Fitting a minibinder to a ribosome hibernation promoting factor

A protein surface that mixes greasy side chains with charged and polar ones poses an awkward chemical problem. A binder has to cover the hydrophobic parts closely enough to exclude water, while leaving the polar groups either solvated or paired. The site on this ribosome hibernation promoting factor from Bacillota was such a surface, spread across helices, strands and loops.

The target sequence: MRYNFIGKNMEVWEKTKEKIESKMARIEKFFPEETVVTVTLSSEKLGTNIEVTIPYHKRMIRAEVRDTDLTAALDQAVDILENQVVRYKKRLRTKVRQSAEAYRAEYESLHIAEEELDEEPLYKIERIKHFEVKPMDAEEAVMEMELIGHSFFVFRDAETENINVVYKRKNGSYGLIDPE

The starting minibinder, 72 residues long: SYYTYRVKAFIRIGEEYALLSLFQKEDTGEKIYIVKLIDEDGNVHSPQSFTSDREAEWLIKALREVKREIDQ

Structure prediction before any mutation:
């Protein structure tokens, strides 16, 4: 994550920035690595107001907390953000799992592995529209995979024009599977 | 005319999915394979299309290999 600190009628000191980044570390795992977090601090009559905004899936996740104790305000802000991310993530996973479960139930009644389904046509489609991603090299594919936060990525290689797969290995290195 | 739709593979890898679909034109037999990557939040990323049965079979094998490594 990258941080953009804004002070309204106050300075944002380096120790304060470090404390905020330390508290935010708990939720960094939910966001792409290049996510820009905006933290706005303002001095108010009854304490310090802290506002945190984070882009997440074409939306803005936001927490705003006021407290006389900055550490208490930070803890509350991080709790609010974490709860919002976890709730949003669960809702999206339920939607995908419901679709996947519908497919799985259909094929399990036929005792077929869920990964190999090629028996009969399901639907009649009169028109197909789709976007195609431009061919790229393996380094570009790794960068794209990291940008979207996936653990694997399918691409067409710019030199061979073959479909390839890159993936993240457990040790932090990358794997490439190419057809030859 | 129209395309028939078939799911060729629906593979879970960790908390993510790959969906390989086949669209086949009813009158000519022309095939279009589309692979979609679905993240743990349900977003679809980076669709790729191709027409080769050989590429489709290779891709299923490659995704199974990735699954074996990631899911261990």
């Amino acid at each position: 994550m990258r941080y953009n600190f804004i002070g309204k009628n106050m300075e944002v000191w380096e120790k304060t920035k470090e404390k905020i980044e330390s508290k935010m570390a708990r939720i960094e795992k939910f966001f792409p690595e290049e996510t820009v977090v905006t933290v706005t601090l303002s001095s108010e009559k009854l304490g310090t107001n802290i506002e945190v905004t984070i882009p997440y899936h074409k939306r803005m996740i936001r927490a705003e907390v006021r407290d006389t104790d900055l550490t208490a305000a930070l803890d509350q802000a991080v709790d609010i953000l974490e709860n919002q991310v976890v709730r949003y993530k669960k809702r999206l996973r339920t939607k995908v799992r419901q679709s996947a479960e519908a497919y799985r139930a259909e094929y399990e009644s036929l005792h077929i592995a869920e990964e190999e389904l090629d028996e009969e046509p399901l639907y009649k489609i009169e028109r197909i529209k789709h976007f195609e991603v431009k061919p790229m090299d393996a380094e570009e594919a790794v960068m794209e995979m990291e940008l979207i936060g996936h653990s694997f990525f399918v691409f067409r290689d710019a030199e061979t024009e073959n479909i390839n797969v890159v993936y993240k290995r457990k040790n932090g290195s990358y794997g490439l599977i190419d057809p030859e | 005319s129209y395309y028939t739709y078939r799911v060729k593979a629906f593979i879970r890898i960790g908390e993510e999915y790959a969906l390989l679909s086949l669209f086949q034109k009813e009158d000519t037999g022309e095939k279009i394979y589309i692979v979609k990557l679905i993240d743990e939040d349900g977003n679809v990323h980076s669709p790729q299309s191709f027409t080769s049965d050989r590429e489709a079979e290779w891709l299923i094998k490659a995704l199974r290999e990735v699954k074996r490594e990631i899911d261990q």

All structures and outcomes here came from a model that predicts protein structure, and none was tested experimentally. Each round made substitutions in the template, meaning the best design so far, and was judged against it. Substitutions always refer to the binder, and they came in groups, so individual credit remained uncertain.

Round 1 made Y17L and I38L, which left predicted binding about the same. Both original strand residues had rested against the target's V96. In a shifted pose, L17 only grazed target F152, while L38 lay against target Y103. The pair's contacts with V96 therefore seemed replaceable, and the starting design remained the template.

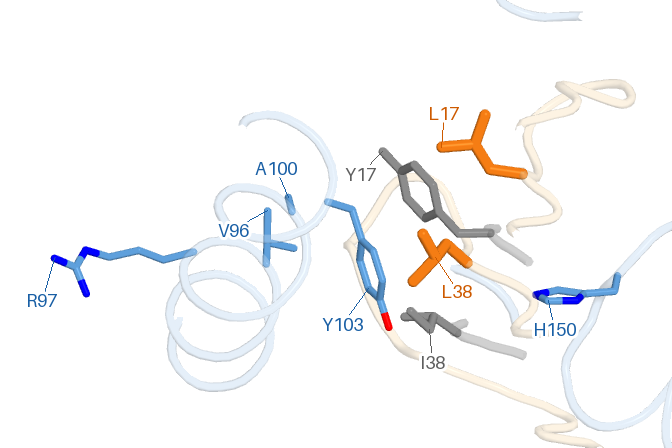
Y17L and I38L near target V96, A100 and Y103, with old side chains in gray, new ones in orange and target residues in blue. Each close-up shows one of several predicted models, with close polar atoms joined by dashes; the description keeps to bonds found in a majority of the models.

Round 2 tried T4V and E15Q, and the predicted stability of the complex hardly moved. The binder's T4 had only brushed target Y123, and V4 found no lasting partner. Neutralizing E15 removed a salt bridge to target R93, which suggested that this loop's ion pair contributed little. Neither substitution was kept.

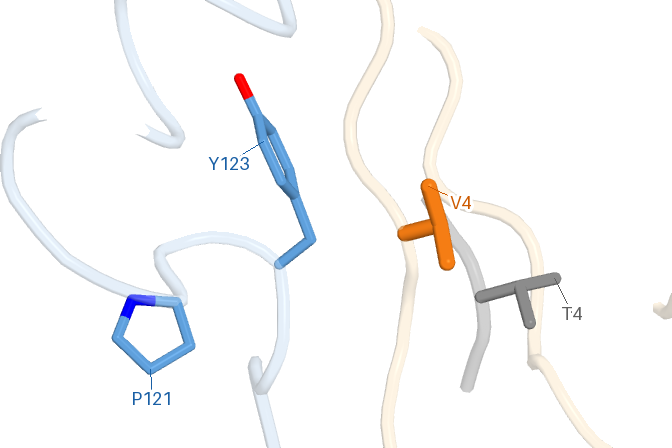
T4V beside target P121 and Y123.

In round 3, F23R, I34T and W58Y gave what was expected to be a much weaker binder. The binder's F23 had covered target I125 and I128, but arginine reached only I128, and T34 lost the isoleucine's contact with target H130. On the binder's helix, W58 had spread across target I163, N164, V165 and I177 through P179. The smaller tyrosine hydrogen bonded to the target backbone but gave up I163 through V165. Lost hydrophobic coverage was the likely cost, and the set was dropped.

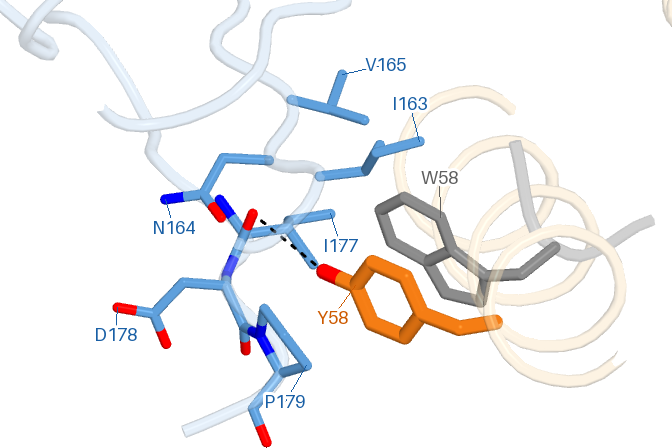
W58Y among target I163, V165, I177 and P179.

I11N and V66Y, in round 4, were predicted to destabilize the complex severely. No reliable pose emerged, and both were discarded. The binder's I11 had no stable target contact, whereas V66 sat against target Y167. Tyrosine may have been too bulky there, or asparagine may have unsettled the binder's first strand.

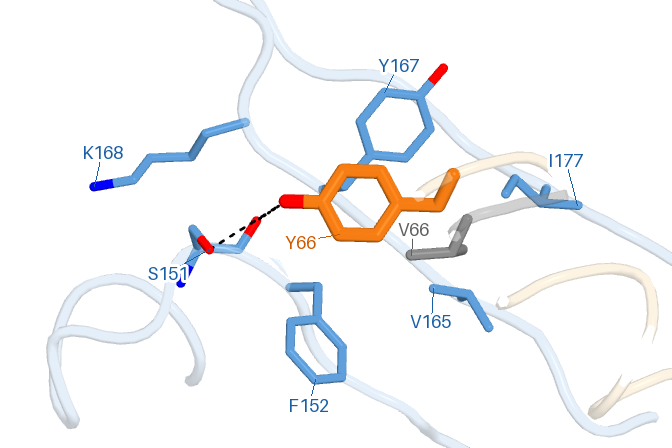
V66Y near target F152, V165 and Y167.

Round 5 combined H45N, S46Y and I70V, with no appreciable change in predicted binding. N45 kept the histidine's contact with target I148 and added a hydrogen bond to target H150. Y46 reached beyond target F153 to V133 and I148, and hydrogen bonded to E144. The shorter V70, however, lost contact with target S151 and only skimmed its new neighbors. Gains and losses may have cancelled, and the template stood.

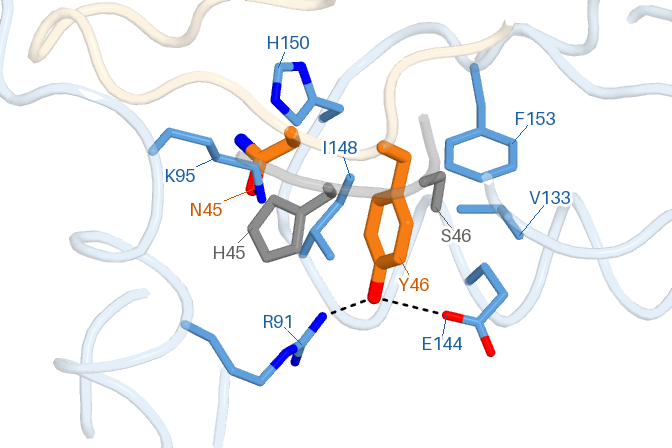
S46Y and H45N with target V133, E144, I148, H150 and F153.

Round 6 paired K36E with H45N, and this design was predicted to bind more tightly. N45 again hydrogen bonded to target H150, a plausible benefit of placing a small amide beside an imidazole. Position 36 had no consistent target contact with either charge, though the pose shifted and brought binder P47 against target F131. Since H45N had also appeared in a neutral round, its hydrogen bond could not take sole credit. Both substitutions entered the template.

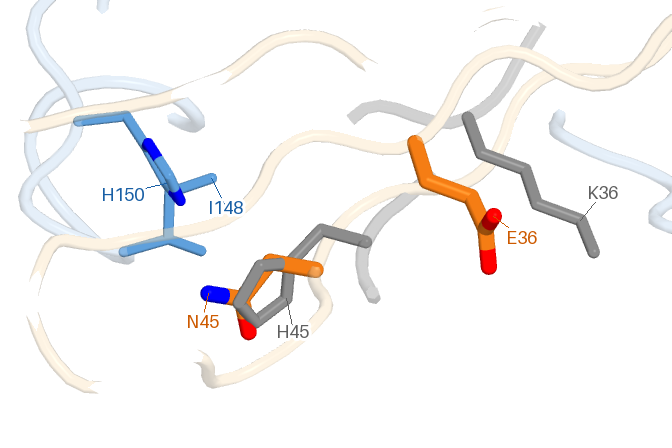
H45N and K36E, with target I148 and H150.

With L37N and S49F, round 7 was expected to yield a weaker binder. L37 had lain against target H150, F152 and F153, and asparagine let go of F153. F49 gained contacts with target H130, F131 and V133, but binder E16 and N45 both lost their hydrogen bonds to H150. The new aromatic contacts apparently did not repay those losses, so the template was unchanged.

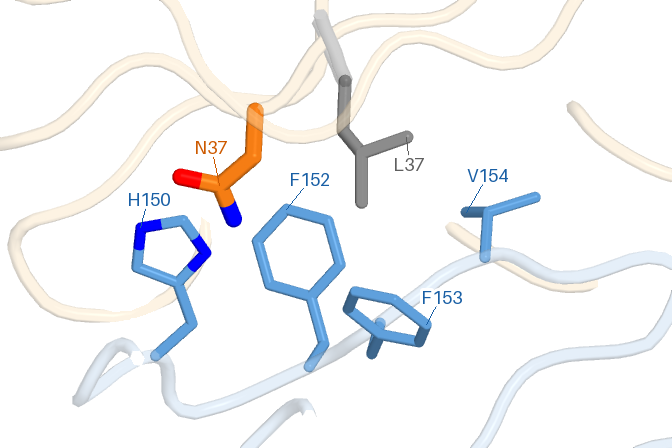
L37N beside target H150, F152, F153 and V154.

Round 8 introduced I38Q and L59Y, and predicted binding became far weaker. The model could not place this variant with confidence, and it was set aside. In the template, I38 only glanced off target H150, while L59 on the helix met target V154. A larger ring bearing a hydroxyl may have fitted that nonpolar spot poorly, although glutamine at 38 could also have contributed.

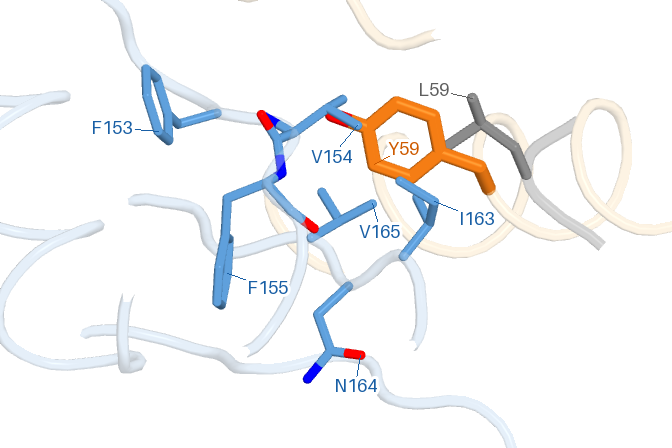
L59Y laid onto the earlier design's pose, near target V154, I163 and V165.

Round 9 brought Y2F, E16Q and A18K, which were predicted to destabilize the complex greatly. Again there was no dependable pose, and nothing was retained. The binder's Y2 had touched target K124, E16 had hydrogen bonded to target H150 and S151, and A18 had tucked against target F152. Removing the carboxylate could have weakened those bonds, and a long, charged lysine probably suited the alanine's place badly.

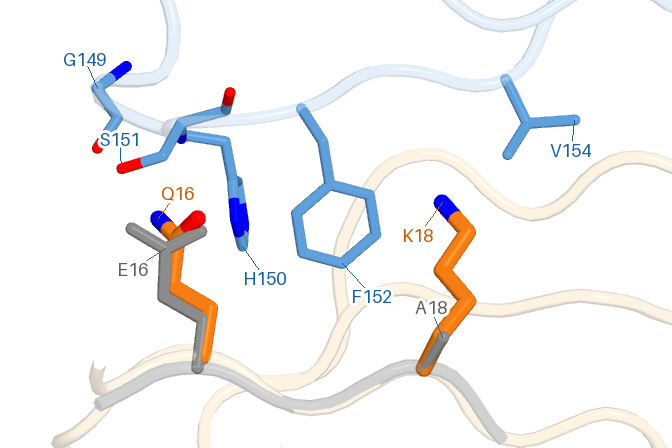
E16Q and A18K laid onto the earlier design's pose, by target H150, S151 and F152.

F23L, V44G and Q48S followed in round 10, and the variant was predicted to bind more weakly. L23 made only faint contact with target I125 and I128, which phenylalanine had covered. S48 still met target V133 but no longer reached I163. Position 44 had no regular target partner, though glycine may have loosened its strand. Shorter side chains seemed to leave hydrophobic surface uncovered, and these were rejected.

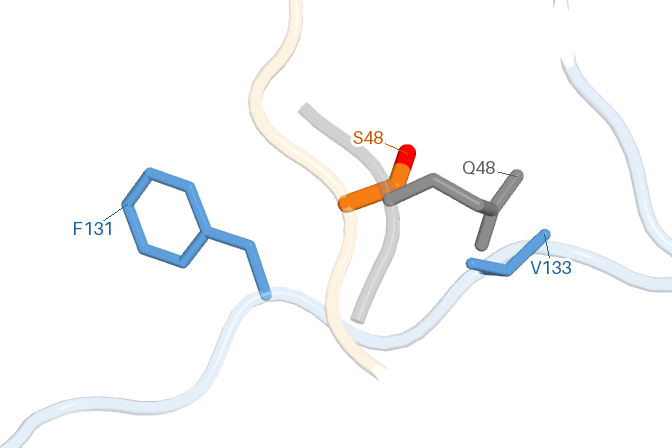
Q48S with target F131 and V133, the old binder laid onto the new pose.

Round 11 tested E26K and Q48L, and they were predicted to stabilize the complex. Glutamine at 48 had touched target V133 and I163, and leucine kept only I163. A wholly nonpolar side chain plausibly suited that isoleucine better, consistent with serine having failed to reach it. Loop position 26 showed no persistent target contact before or after. Although the pose shifted and binder N45 lost its hydrogen bond to target H150, this design became the template.

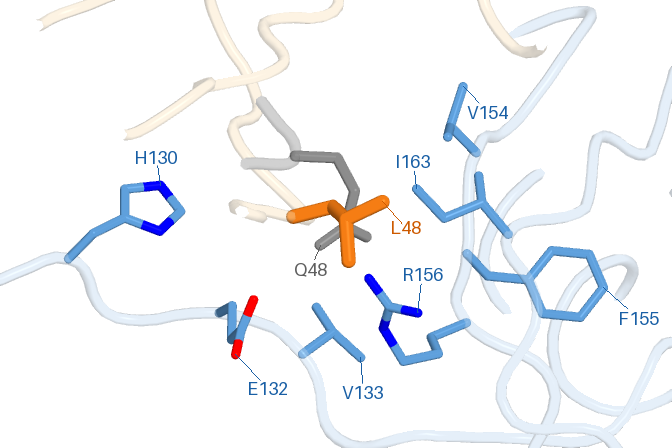
Q48L among target V133, V154, F155 and I163.

For round 12, E55I and L59F produced an expected binder far weaker than the template. Isoleucine at 55 gave up a salt bridge with target R156 and touched target P179 instead. F59 extended past target V154 to I163 and V165, but the binder moved, and its E16 lost the hydrogen bonds to target H150 and S151. Like tyrosine earlier, the ring may have pushed the helix out of place. The pair was not adopted.

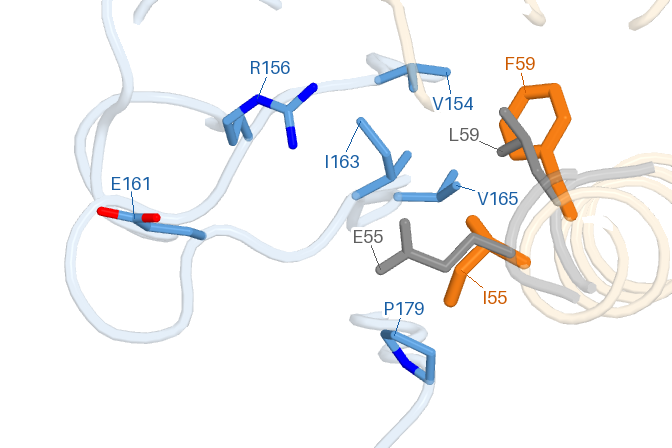
L59F and E55I with target V154, R156, I163, V165 and P179.

Round 13 made Y2F, R12N and F50Y, and binding was predicted to weaken. F2 added target P121 to its contact with K124, position 12 stayed clear of the target, and Y50 met target I163 just as phenylalanine had. These local contacts did not explain the decline, though the shifted pose cost binder E16 its hydrogen bond to target H150. The template stayed.

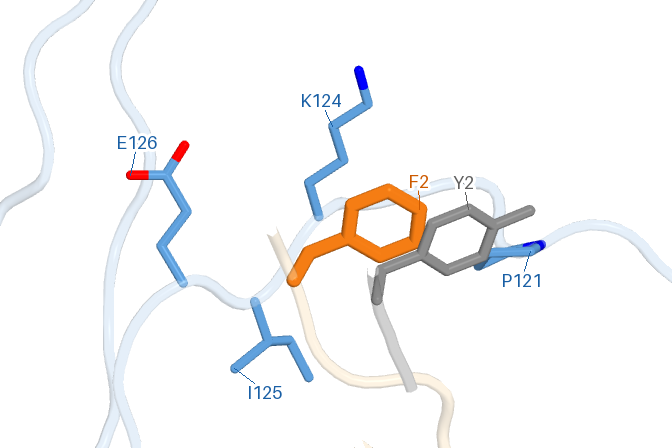
Y2F near target P121, K124 and I125.

In round 14, Y2E, R6Q and S46G gave a design expected to be a stronger binder. Yet each substitution shed contacts. E2 left target K124 and merely brushed L122, Q6 lost a salt bridge to target E116, and G46 lost the serine's hydrogen bonds to target H130. The binder also resettled, with its F23 gaining target P121 and K124 while its Y3 lost backbone pairing with target I125. Glycine's flexibility may have allowed this, but the contacts gave no clear explanation. All three were carried forward.

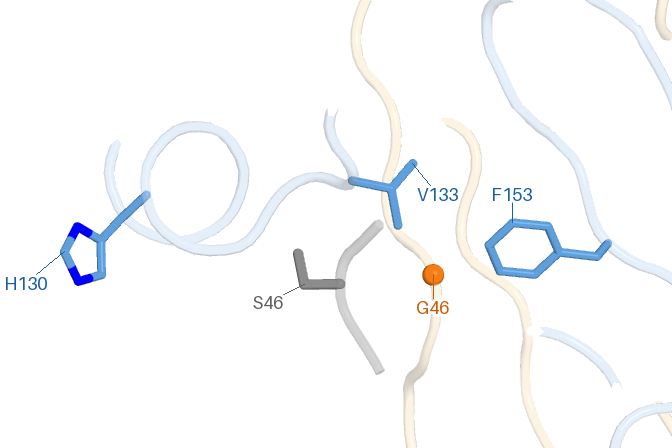
S46G beside target H130, V133 and F153.

Round 15 tried Y5K and K8E, which were predicted to destabilize the complex markedly. The binder's Y5 had leaned on target L117, whereas K5 lay against target I125. Position 8 had no lasting target contact in either form. As the pose moved, binder F10 lost target V96 and F23 lost target P121. The tyrosine may have helped hold this end of the sheet in place, and the pair was discarded.

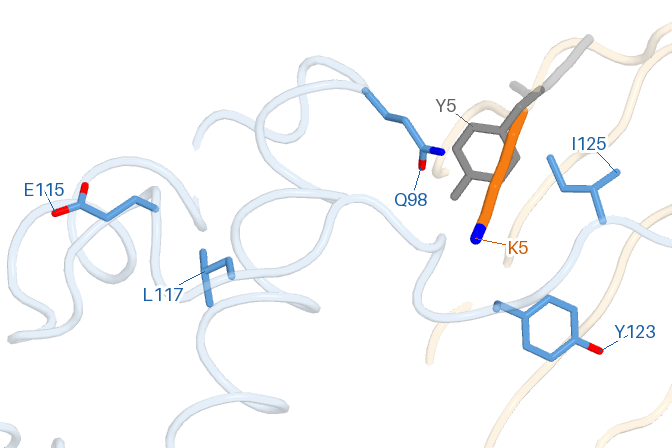
Y5K near target L117, Y123 and I125.

The best design overall was therefore the one from round 14, carrying Y2E, R6Q, E26K, K36E, H45N, S46G and Q48L. It had a confidently modelled interface and was predicted to bind much more tightly than the start.

Its sequence: SEYTYQVKAFIRIGEEYALLSLFQKKDTGEKIYIVELIDEDGNVNGPLSFTSDREAEWLIKALREVKREIDQ

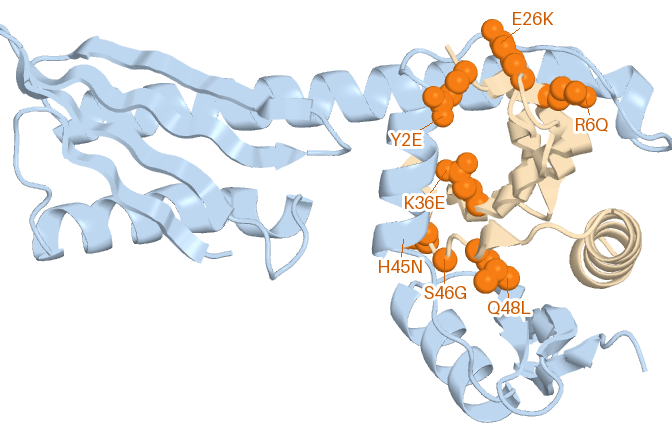
The whole final complex, with the target in pale blue, the binder in pale orange and side chains that differ from the start as orange spheres.

Taken together, the predictions favored close hydrophobic coverage of the target's strands. That meant a broad tryptophan at binder position 58 over target I163, V165 and I177, and leucines at 37, 48 and 59 against target F152 and F153, I163, and V154 respectively. Compact A18 and V66 fitted beside target F152 and Y167, while aromatic Y5 and F23 covered the target's stretch from L117 to I125. The favored polar partners were binder E16 and N45 at target H150, with E16 also bonding to S151, and binder E55 at target R156.

With the caution that no substitution was tested alone, the predictions argued against aromatic rings at binder positions 59 and 66, lysine at 5 or 18, shrinking 23, 48 or 58, and removing the acids at 16 and 55. They favored keeping that arrangement intact over adding contacts that displaced it.